The site posed a mixed chemical problem: a helix face of mostly small and aliphatic residues, bordered by an arginine, a proline-bearing loop and a strand. It belonged to a heavy metal-associated domain-containing protein from Ferrovibrio, and the binder was a nanobody. All structures and changes in binding were computed, not measured.

Target sequence: MYVLSIEGMTCEACKRAISTAIGLAAPGIPFEVDLARNQVRFNALPTTAQATVRNAIRDAGYGILETGSR

Starting nanobody: QVQLVESGGGLVQAGGSLRLSCAASGYTSGFEGNGWFRQAPGKEREGVAAMDADGSIKLYADSVKGRFTISRDKGKNTVYLQMDSLKPEDTATYYCAAFFSSDSGRLEWQWGQGTQVTVSS

Backbone model:
């Protein structure tokens, strides 16, 4: 399980933007976007795709809250 | 069952243009958007362009920005990829895709069978 906490994901349009960005960056990898929890969740995300997914989210205009990022 | 049928591929000289079409049918609830992907021999499948369900969001791979345009005919359930200024590096099998969310929010892809684009120098 790979879970990303997303800053700025406040609406359905935000969910769609993030879903579109991840879909482009990581073809064929299933994921969930949980607006209520402000999370994107993957059952499995290969290590080689983790940076690509993170960059796609940031390039779409959304932040990722990371452990120790304060 | 979602069905996606690509057309419009072919052989074109460098600098030329092609327009790919993707006729979609059988959409179920949870439709979230469309994409175009490509795979050249010996390479991984890569994203080319994607668009959300209402068309307000369009994203492109850096390698095609300014040259390719994704669009949709609202009345026909048809998604297009306009490819201009084609380069030999664009040679690949191009796949239309649609993604859907389940009740649990899981996004899953449905793929077309692919159409070949060959760009000669």
């Amino acid at each position: 399980m790979y879970v990303l906490s997303i800053e700025g994901m406040t609406c359905e349009a935000c969910k769609r933007a993030i879903s579109t960005a991840i879909g482009l960056a990581a073809p064929g990898i299933p994921f969930e976007v949980d607006l209520a929890r402000n999370q994107v969740r993957f059952n499995a995300l290969p290590t080689t795709a983790q940076a690509t997914v993170r960059n796609a989210i940031r390039d779409a205009g959304y932040g990722i809250l990371e452990t120790g990022s304060r | 069952q979602v069905q996606l049928v690509e057309s419009g591929g072919g052989l074109v000289q460098a600098g030329g243009s092609l327009r790919l079409s993707c006729a979609a049918s059988g959409y179920t609830s949870g439709f979230e958007g469309n994409g175009w992907f490509r795979q050249a021999p010996g390479k991984e499948r890569e994203g080319v362009a994607a668009m959300d369900a209402d068309g307000s969001i369009k994203l492109y791979a850096d390698s095609v920005k300014g040259r390719f345009t994704i669009s949709r005919d609202k009345g026909k359930n048809t998604v297009y990829l306009q490819m201009d200024s084609l380069k030999p590096e664009d040679t690949a099998t191009y796949y239309c895709a649609a993604f859907f969310s389940s009740d649990s929010g899981r996004l899953e892809w449905q793929w077309g069978q692919g159409t070949q684009v060959t760009v000669s120098s």

Numbering is sequential along each chain, not by antibody convention. Initially, the binder's CDR2 loop met the target helix from Arg16 to Leu24, CDR3 reached the strand at target Phe31, and framework Phe37 and Trp111 lay against target Pro27. Each candidate was made from and compared with the parent, the best design to that point. Substitutions always refer to the binder.

## Candidate 1

Glu32→Asp, Ile57→Lys, Phe99→Glu and Arg106→Asn were combined. Glu32 had no steady contact, Ile57 lay against target Arg16, Ala17 and Thr20, Phe99 grazed target Ser19 and Thr20, and Arg106 met target Pro30 and Glu32. Predicted binding deteriorated sharply. No reliable pose emerged; placing lysine near target Arg16 may have contributed.

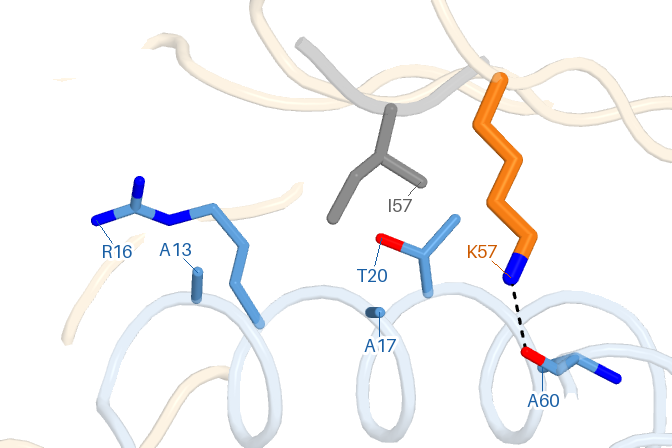
Ile57→Lys near target Arg16, Ala17 and Thr20, with the old side chain gray, the new one orange and target residues blue. Here and below, any dashes link polar atoms that lie close in one sampled model; a bond that most other predictions lack is treated as absent in the text.

## Candidate 2

Ala53→Asp changed a CDR2 residue with no steady target contact. It left predicted binding essentially as it was. Asp53 formed a salt bridge to target Arg16 while Asp54 lost its own, suggesting that one ion pair merely replaced another.

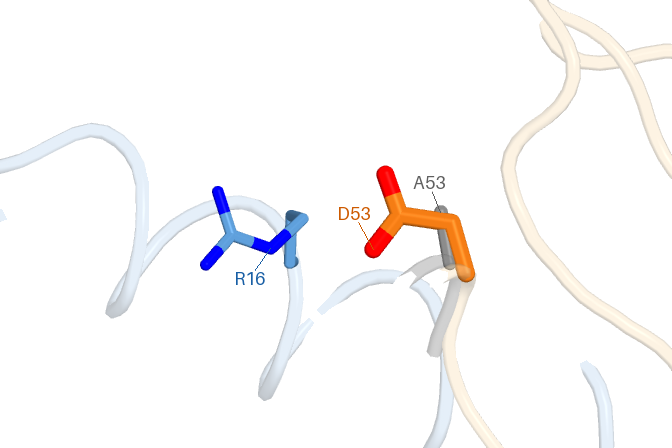
Ala53→Asp beside target Arg16.

## Candidate 3

This candidate carried Ala50→Leu, Asp52→Ala, Ser104→Thr and Arg106→Gly. Ala50 had touched target Leu24, Asp52 had paired with target Arg16, and Ser104 and Arg106 had bordered target Glu32. The predicted outcome was a large loss of affinity. The binder could not be placed with confidence. Losing the salt bridge and crowding position 50 were both plausible causes.

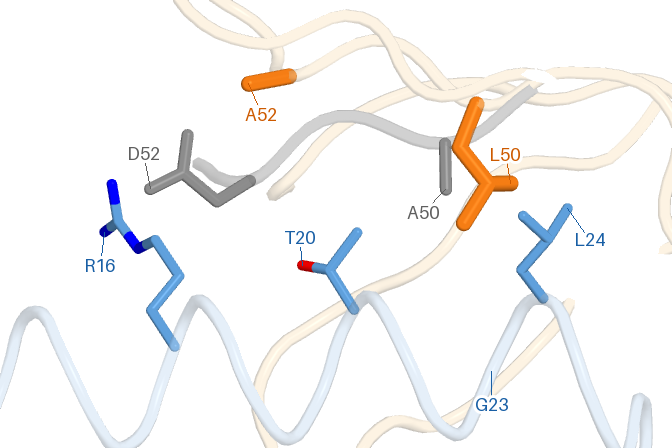
Ala50→Leu and Asp52→Ala near target Arg16, Thr20 and Leu24.

## Candidate 4

Met51→Phe, Asp52→Glu, Asp54→Asn and Ser104→Gly altered both aspartates paired with target Arg16, plus residues that brushed target Thr20 (Met51) and Glu32 (Ser104). The modelled grip was looser than the parent's. The pose was uncertain, though lengthening one acid and neutralizing the other may have disturbed the pairing.

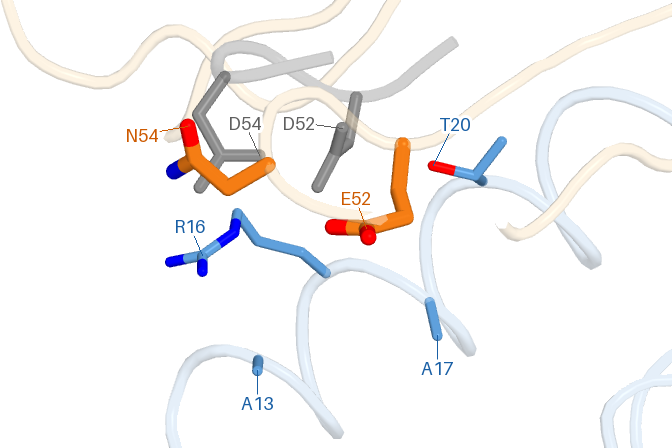
Asp52→Glu and Asp54→Asn near target Arg16, Ala17 and Thr20.

## Candidate 5

Ala53→Asp, Lys58→Ile, Arg106→Ile and Glu108→Ser came together. Only Arg106 had held steady contacts, with target Pro30 and Glu32. The set helped predicted binding, and this candidate became the parent. Ile106 touched the target only lightly, but Phe99 gained target Phe31, Leu107 reached target Val33, and Trp109 hydrogen-bonded to the backbone of target Gly23. CDR3 seemed better seated, although no single substitution could be credited.

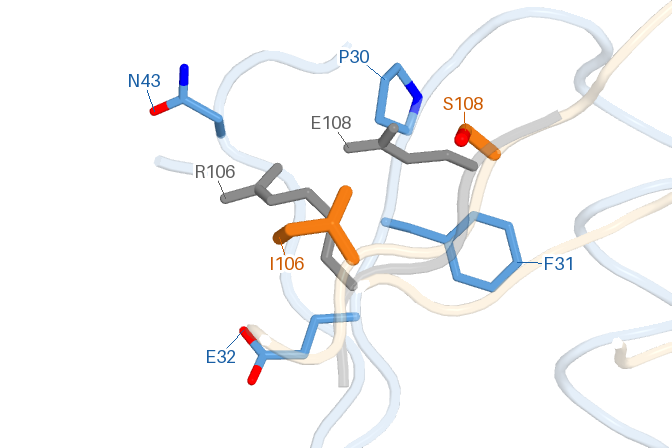
Arg106→Ile and Glu108→Ser near target Pro30, Phe31 and Glu32.

## Candidate 6

Phe99→Ile replaced a CDR3 ring resting on target Ser19 and Phe31. The computed consequence was preserved binding. Ile99 made no steady contact and Leu107 lost target Val33, so these contacts appeared dispensable. The parent was retained.

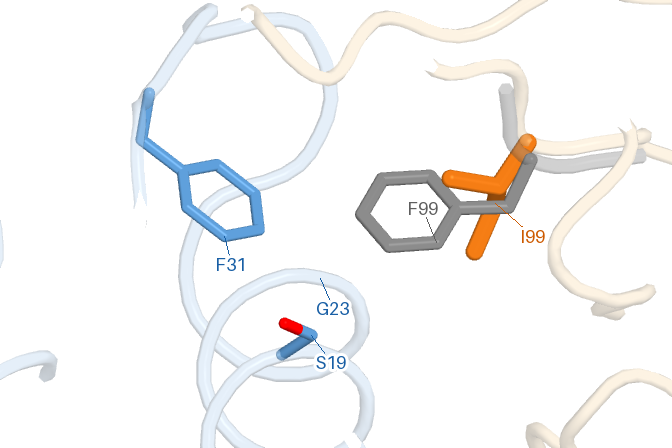
Phe99→Ile near target Ser19, Gly23 and Phe31.

## Candidate 7

Ile57→Val, Leu59→Val, Gly105→Asn and Ile106→Tyr were combined. Ile57 and Leu59 had covered target Ala17, Thr20 and Ala21, while Gly105 and Ile106 had skimmed the strand. Binding deteriorated in the prediction. The valines stayed on the helix and Asn105 and Tyr106 met the strand, but Phe99 lost its packing. Binder Asp62 also approached target Asp59, a possible source of repulsion.

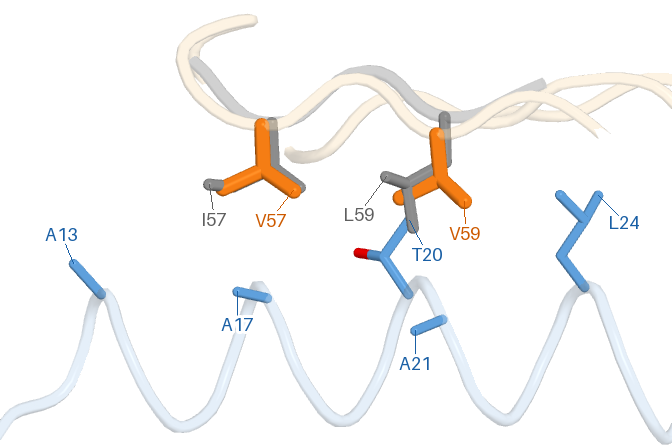
Leu59→Val and Ile57→Val near target Ala17, Thr20, Ala21 and Leu24.

## Candidate 8

Phe99→Tyr added a hydroxyl to the ring lying on target Ser19 and Phe31. Its effect was to reduce predicted binding. Tyr99 only grazed target Ser19 and Thr20, and Ile57 lost target Thr20. Binder Gly47 gained a backbone hydrogen bond to target Leu24, but binder Asp62 again neared target Asp59. The larger, more polar ring may have nudged the binder out of position.

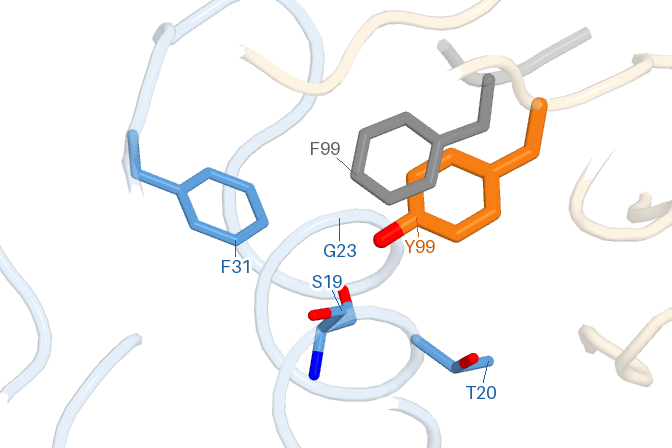
Phe99→Tyr near target Ser19, Thr20 and Phe31.

## Candidate 9

Ala50→Asp, Ser56→Gly and Leu59→Met changed residues that met target Leu24, Arg16 (faintly), and Thr20 and Ala21, respectively. A large loss of affinity was predicted. No dependable pose resulted. Burying a carboxylate against target Leu24 would probably be costly, but that substitution was not tested alone.

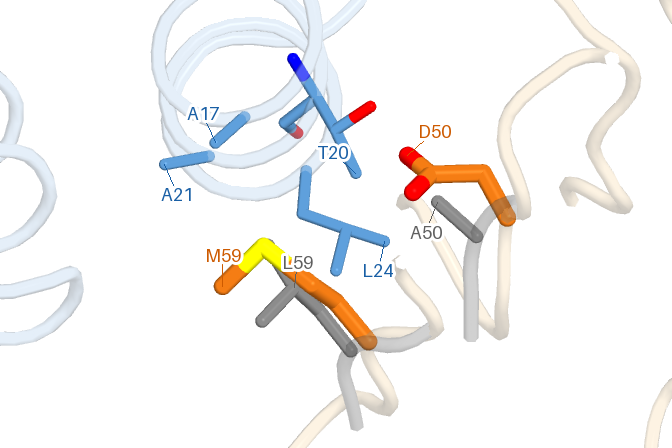
Leu59→Met and Ala50→Asp near target Thr20, Ala21 and Leu24.

## Candidate 10

Asp54→Asn, Ser56→Tyr and Leu107→Gly were made together. Asp54 and Ser56 had been at the fringe of target Arg16; Leu107 had covered target Phe31 and Val33 and formed a backbone hydrogen bond with Phe31. This variant's predicted grip was far looser. Its pose was unresolved. Glycine would remove the packing and add flexibility, possibly releasing CDR3 from the strand.

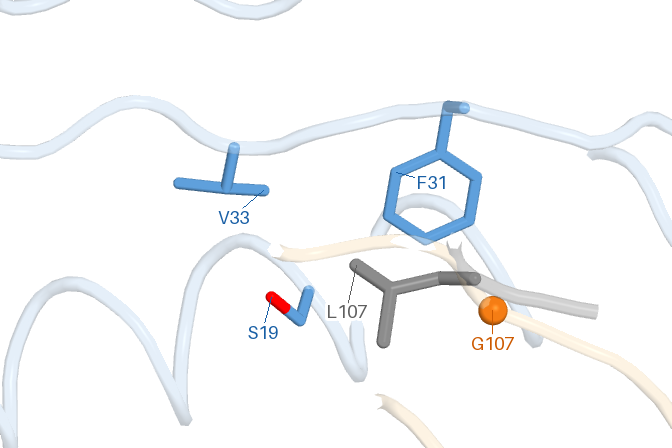
Leu107→Gly near target Ser19, Phe31 and Val33.

## Candidate 11

Phe99→Leu exchanged the ring on target Ser19 and Phe31 for an aliphatic side chain. It greatly helped predicted binding and was carried forward. Leu99 only brushed target Ser19, and Leu107 lost target Val33, so contacts did not explain the gain. Since isoleucine had been neutral, leucine's particular shape may have mattered more than size.

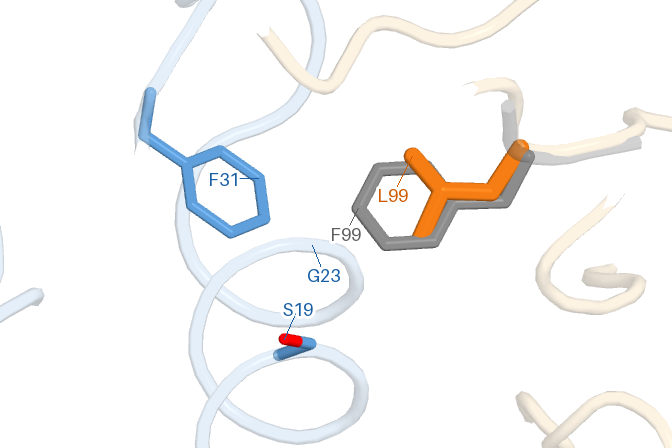
Phe99→Leu near target Ser19, Gly23 and Phe31.

## Candidate 12

Glu32→Arg, Phe100→Thr and Ile106→Val altered two residues without steady contacts and one resting on target Pro30. The consequence was strengthened binding in the model, making this the new parent. Val106 met target Pro30 and Glu32, and Ser56 gained a hydrogen bond to target Arg16. Arg32 and Thr100 stayed off the target, so any contribution from them was probably indirect.

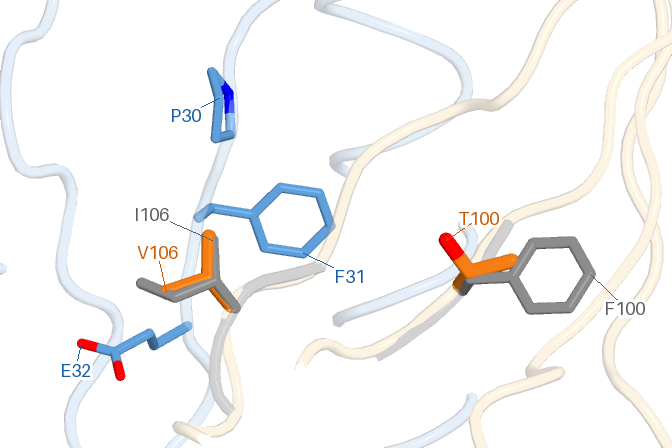
Ile106→Val and Phe100→Thr, with target Pro30, Phe31 and Glu32.

## Candidate 13

Asp52→Tyr replaced an acid that lay against target Arg16 and paired with its charge. Predicted binding deteriorated. Tyr52 still touched the arginine but could form no salt bridge, suggesting that the charge mattered beyond simple contact.

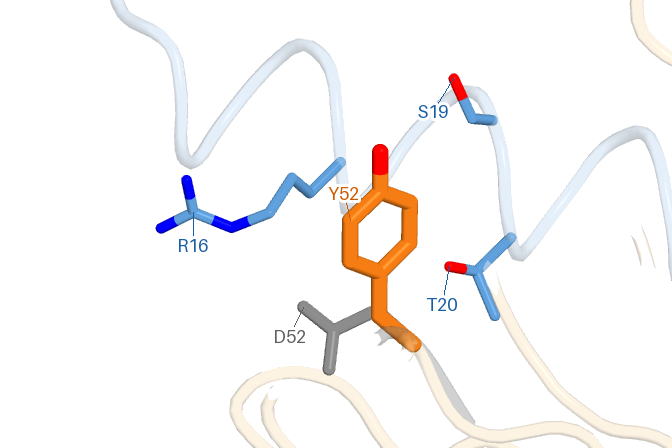
Asp52→Tyr near target Arg16, Ser19 and Thr20.

## Candidate 14

Asp52→Asn, Ile57→Leu and Val106→Leu changed the respective partners of target Arg16, Ala17 and Thr20, and Pro30 and Glu32. Together they sharply reduced predicted binding. Both leucines remained in contact, but Asn52, Asp54 and Ser56 all lost their links to target Arg16. Collapse of this polar network was the likeliest cause.

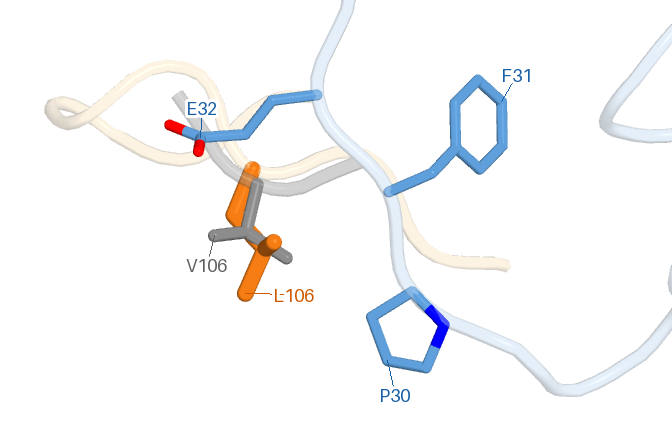
Val106→Leu near target Pro30, Phe31 and Glu32.

## Candidate 15

This candidate carried Leu59→Val, Leu107→Gln, Ser108→Pro and Trp109→Glu. Leu59 had covered target Thr20 and Ala21, and Ser108 had grazed target Pro30. Leu107 and Trp109 had packed against and hydrogen-bonded to target Phe31 and Gly23, respectively. The predicted outcome was a large drop in affinity. The pose shifted: Gln107 bonded to the backbone of target Gly28 and Ile29, Ser104 took over target Phe31, and Glu109 lost contact. Links to target Arg16 also thinned, so the new bonds apparently could not replace the hydrophobic anchors.

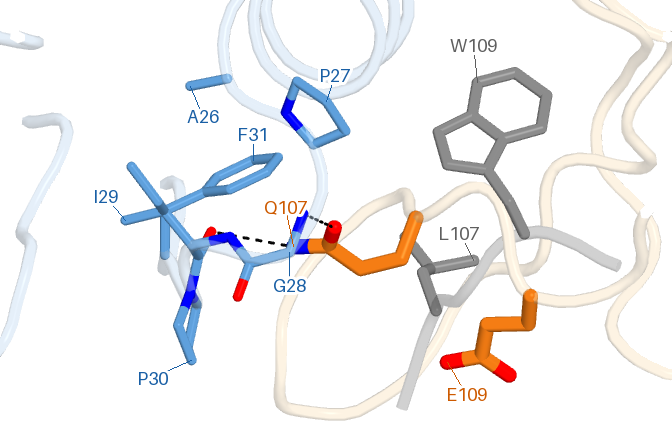
Leu107→Gln and Trp109→Glu near target Gly28, Ile29 and Phe31, with the old binder superposed on the new pose.

## Candidate 16

Asp54→Gly removed one of the salt bridges to target Arg16. The modelled grip was about as tight as before. Gly54 made no steady contact and Ser56 lost its hydrogen bond, implying that both interactions were secondary while Asp52 remained. The parent was kept.

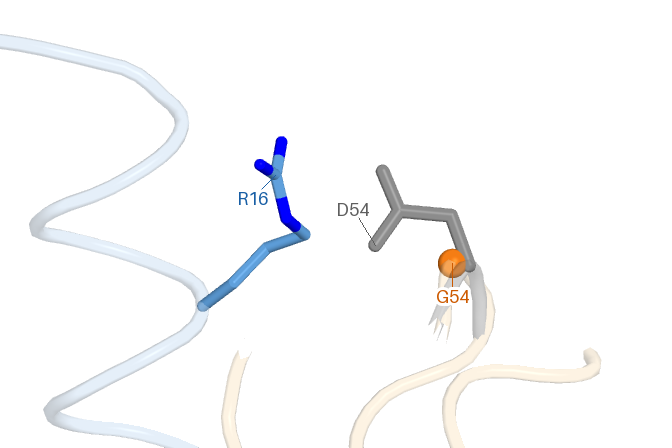
Asp54→Gly beside target Arg16.

## Candidate 17

Ala50→Met enlarged the small residue facing target Leu24. It hurt predicted binding. Met50 reached target Thr20 and Gly23 as well, but Asp52 lost its packing on target Arg16, and Asp54 and Ser56 lost their bonds to it. The extra bulk may have wedged CDR2 away from the helix.

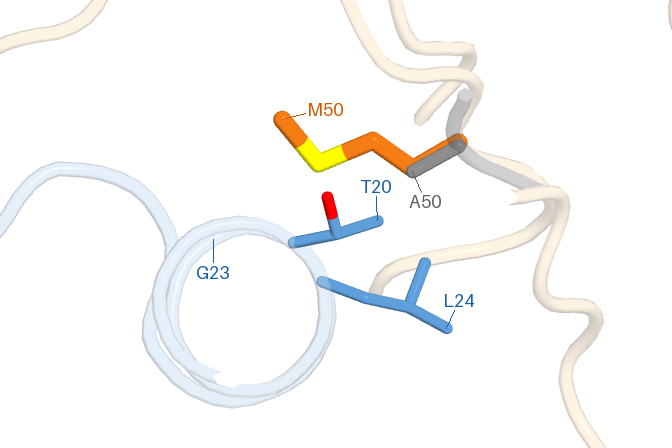
Ala50→Met near target Thr20, Gly23 and Leu24.

## Candidate 18

Leu59→Phe put a ring where leucine had covered target Thr20 and Ala21. The predicted consequence was preserved binding. Phe59 added target Ala17 and Ala60, while Ile57 lost target Thr20 and Ser56 lost its hydrogen bond. Gains and losses seemed to cancel, and the parent stood.

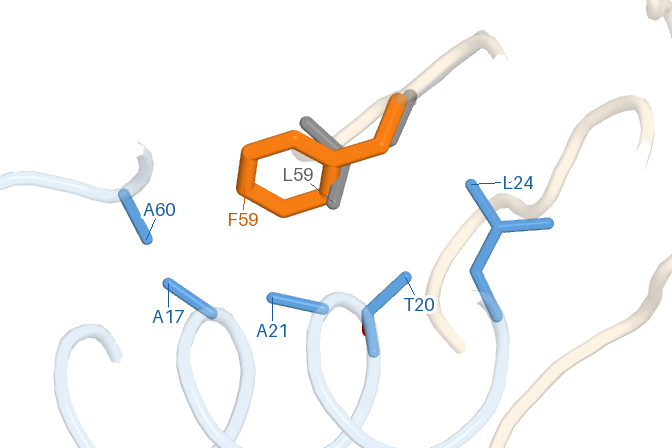
Leu59→Phe near target Ala17, Thr20, Ala21 and Ala60.

## Resulting design and site preferences

Candidate 12 was the best overall, with a confidently modelled interface and far better predicted binding than the start. It carried Glu32→Arg, Ala53→Asp, Lys58→Ile, Phe99→Leu, Phe100→Thr, Arg106→Val and Glu108→Ser.

Final sequence: QVQLVESGGGLVQAGGSLRLSCAASGYTSGFRGNGWFRQAPGKEREGVAAMDDDGSIILYADSVKGRFTISRDKGKNTVYLQMDSLKPEDTATYYCAALTSSDSGVLSWQWGQGTQVTVSS

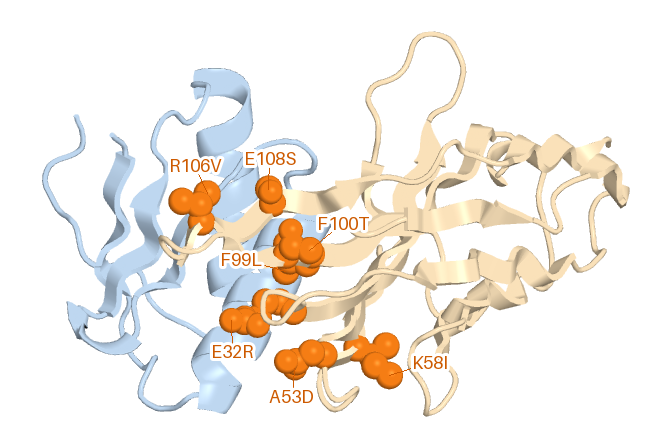
The final complex, with the target pale blue, the binder pale orange and side chains that differ from the start as orange spheres.

The predictions favored an aspartate at binder position 52 to pair with target Arg16; Asp54 was expendable, and another acid at 53 added nothing alone. Along the helix they favored a small Ala50 against target Leu24, with hydrophobic residues at 57 and 59 over target Ala17, Thr20 and Ala21. Position 59 accepted leucine or phenylalanine.

In CDR3, leucine was preferred at 99 despite scant contact, and the best design had a compact valine at 106. It also retained Leu107 on target Phe31 and Trp109 on target Gly23, each combining packing with a hydrogen bond to the target backbone, although neither was tested singly. Framework Phe37 and Trp111, never varied, covered target Pro27.

The predictions argued against neutralizing Asp52, adding bulk at 50, placing tyrosine at 99 and, less certainly, stripping hydrophobic side chains from 107 and 109. Extra contacts did not help when they came at the expense of those already holding the helix.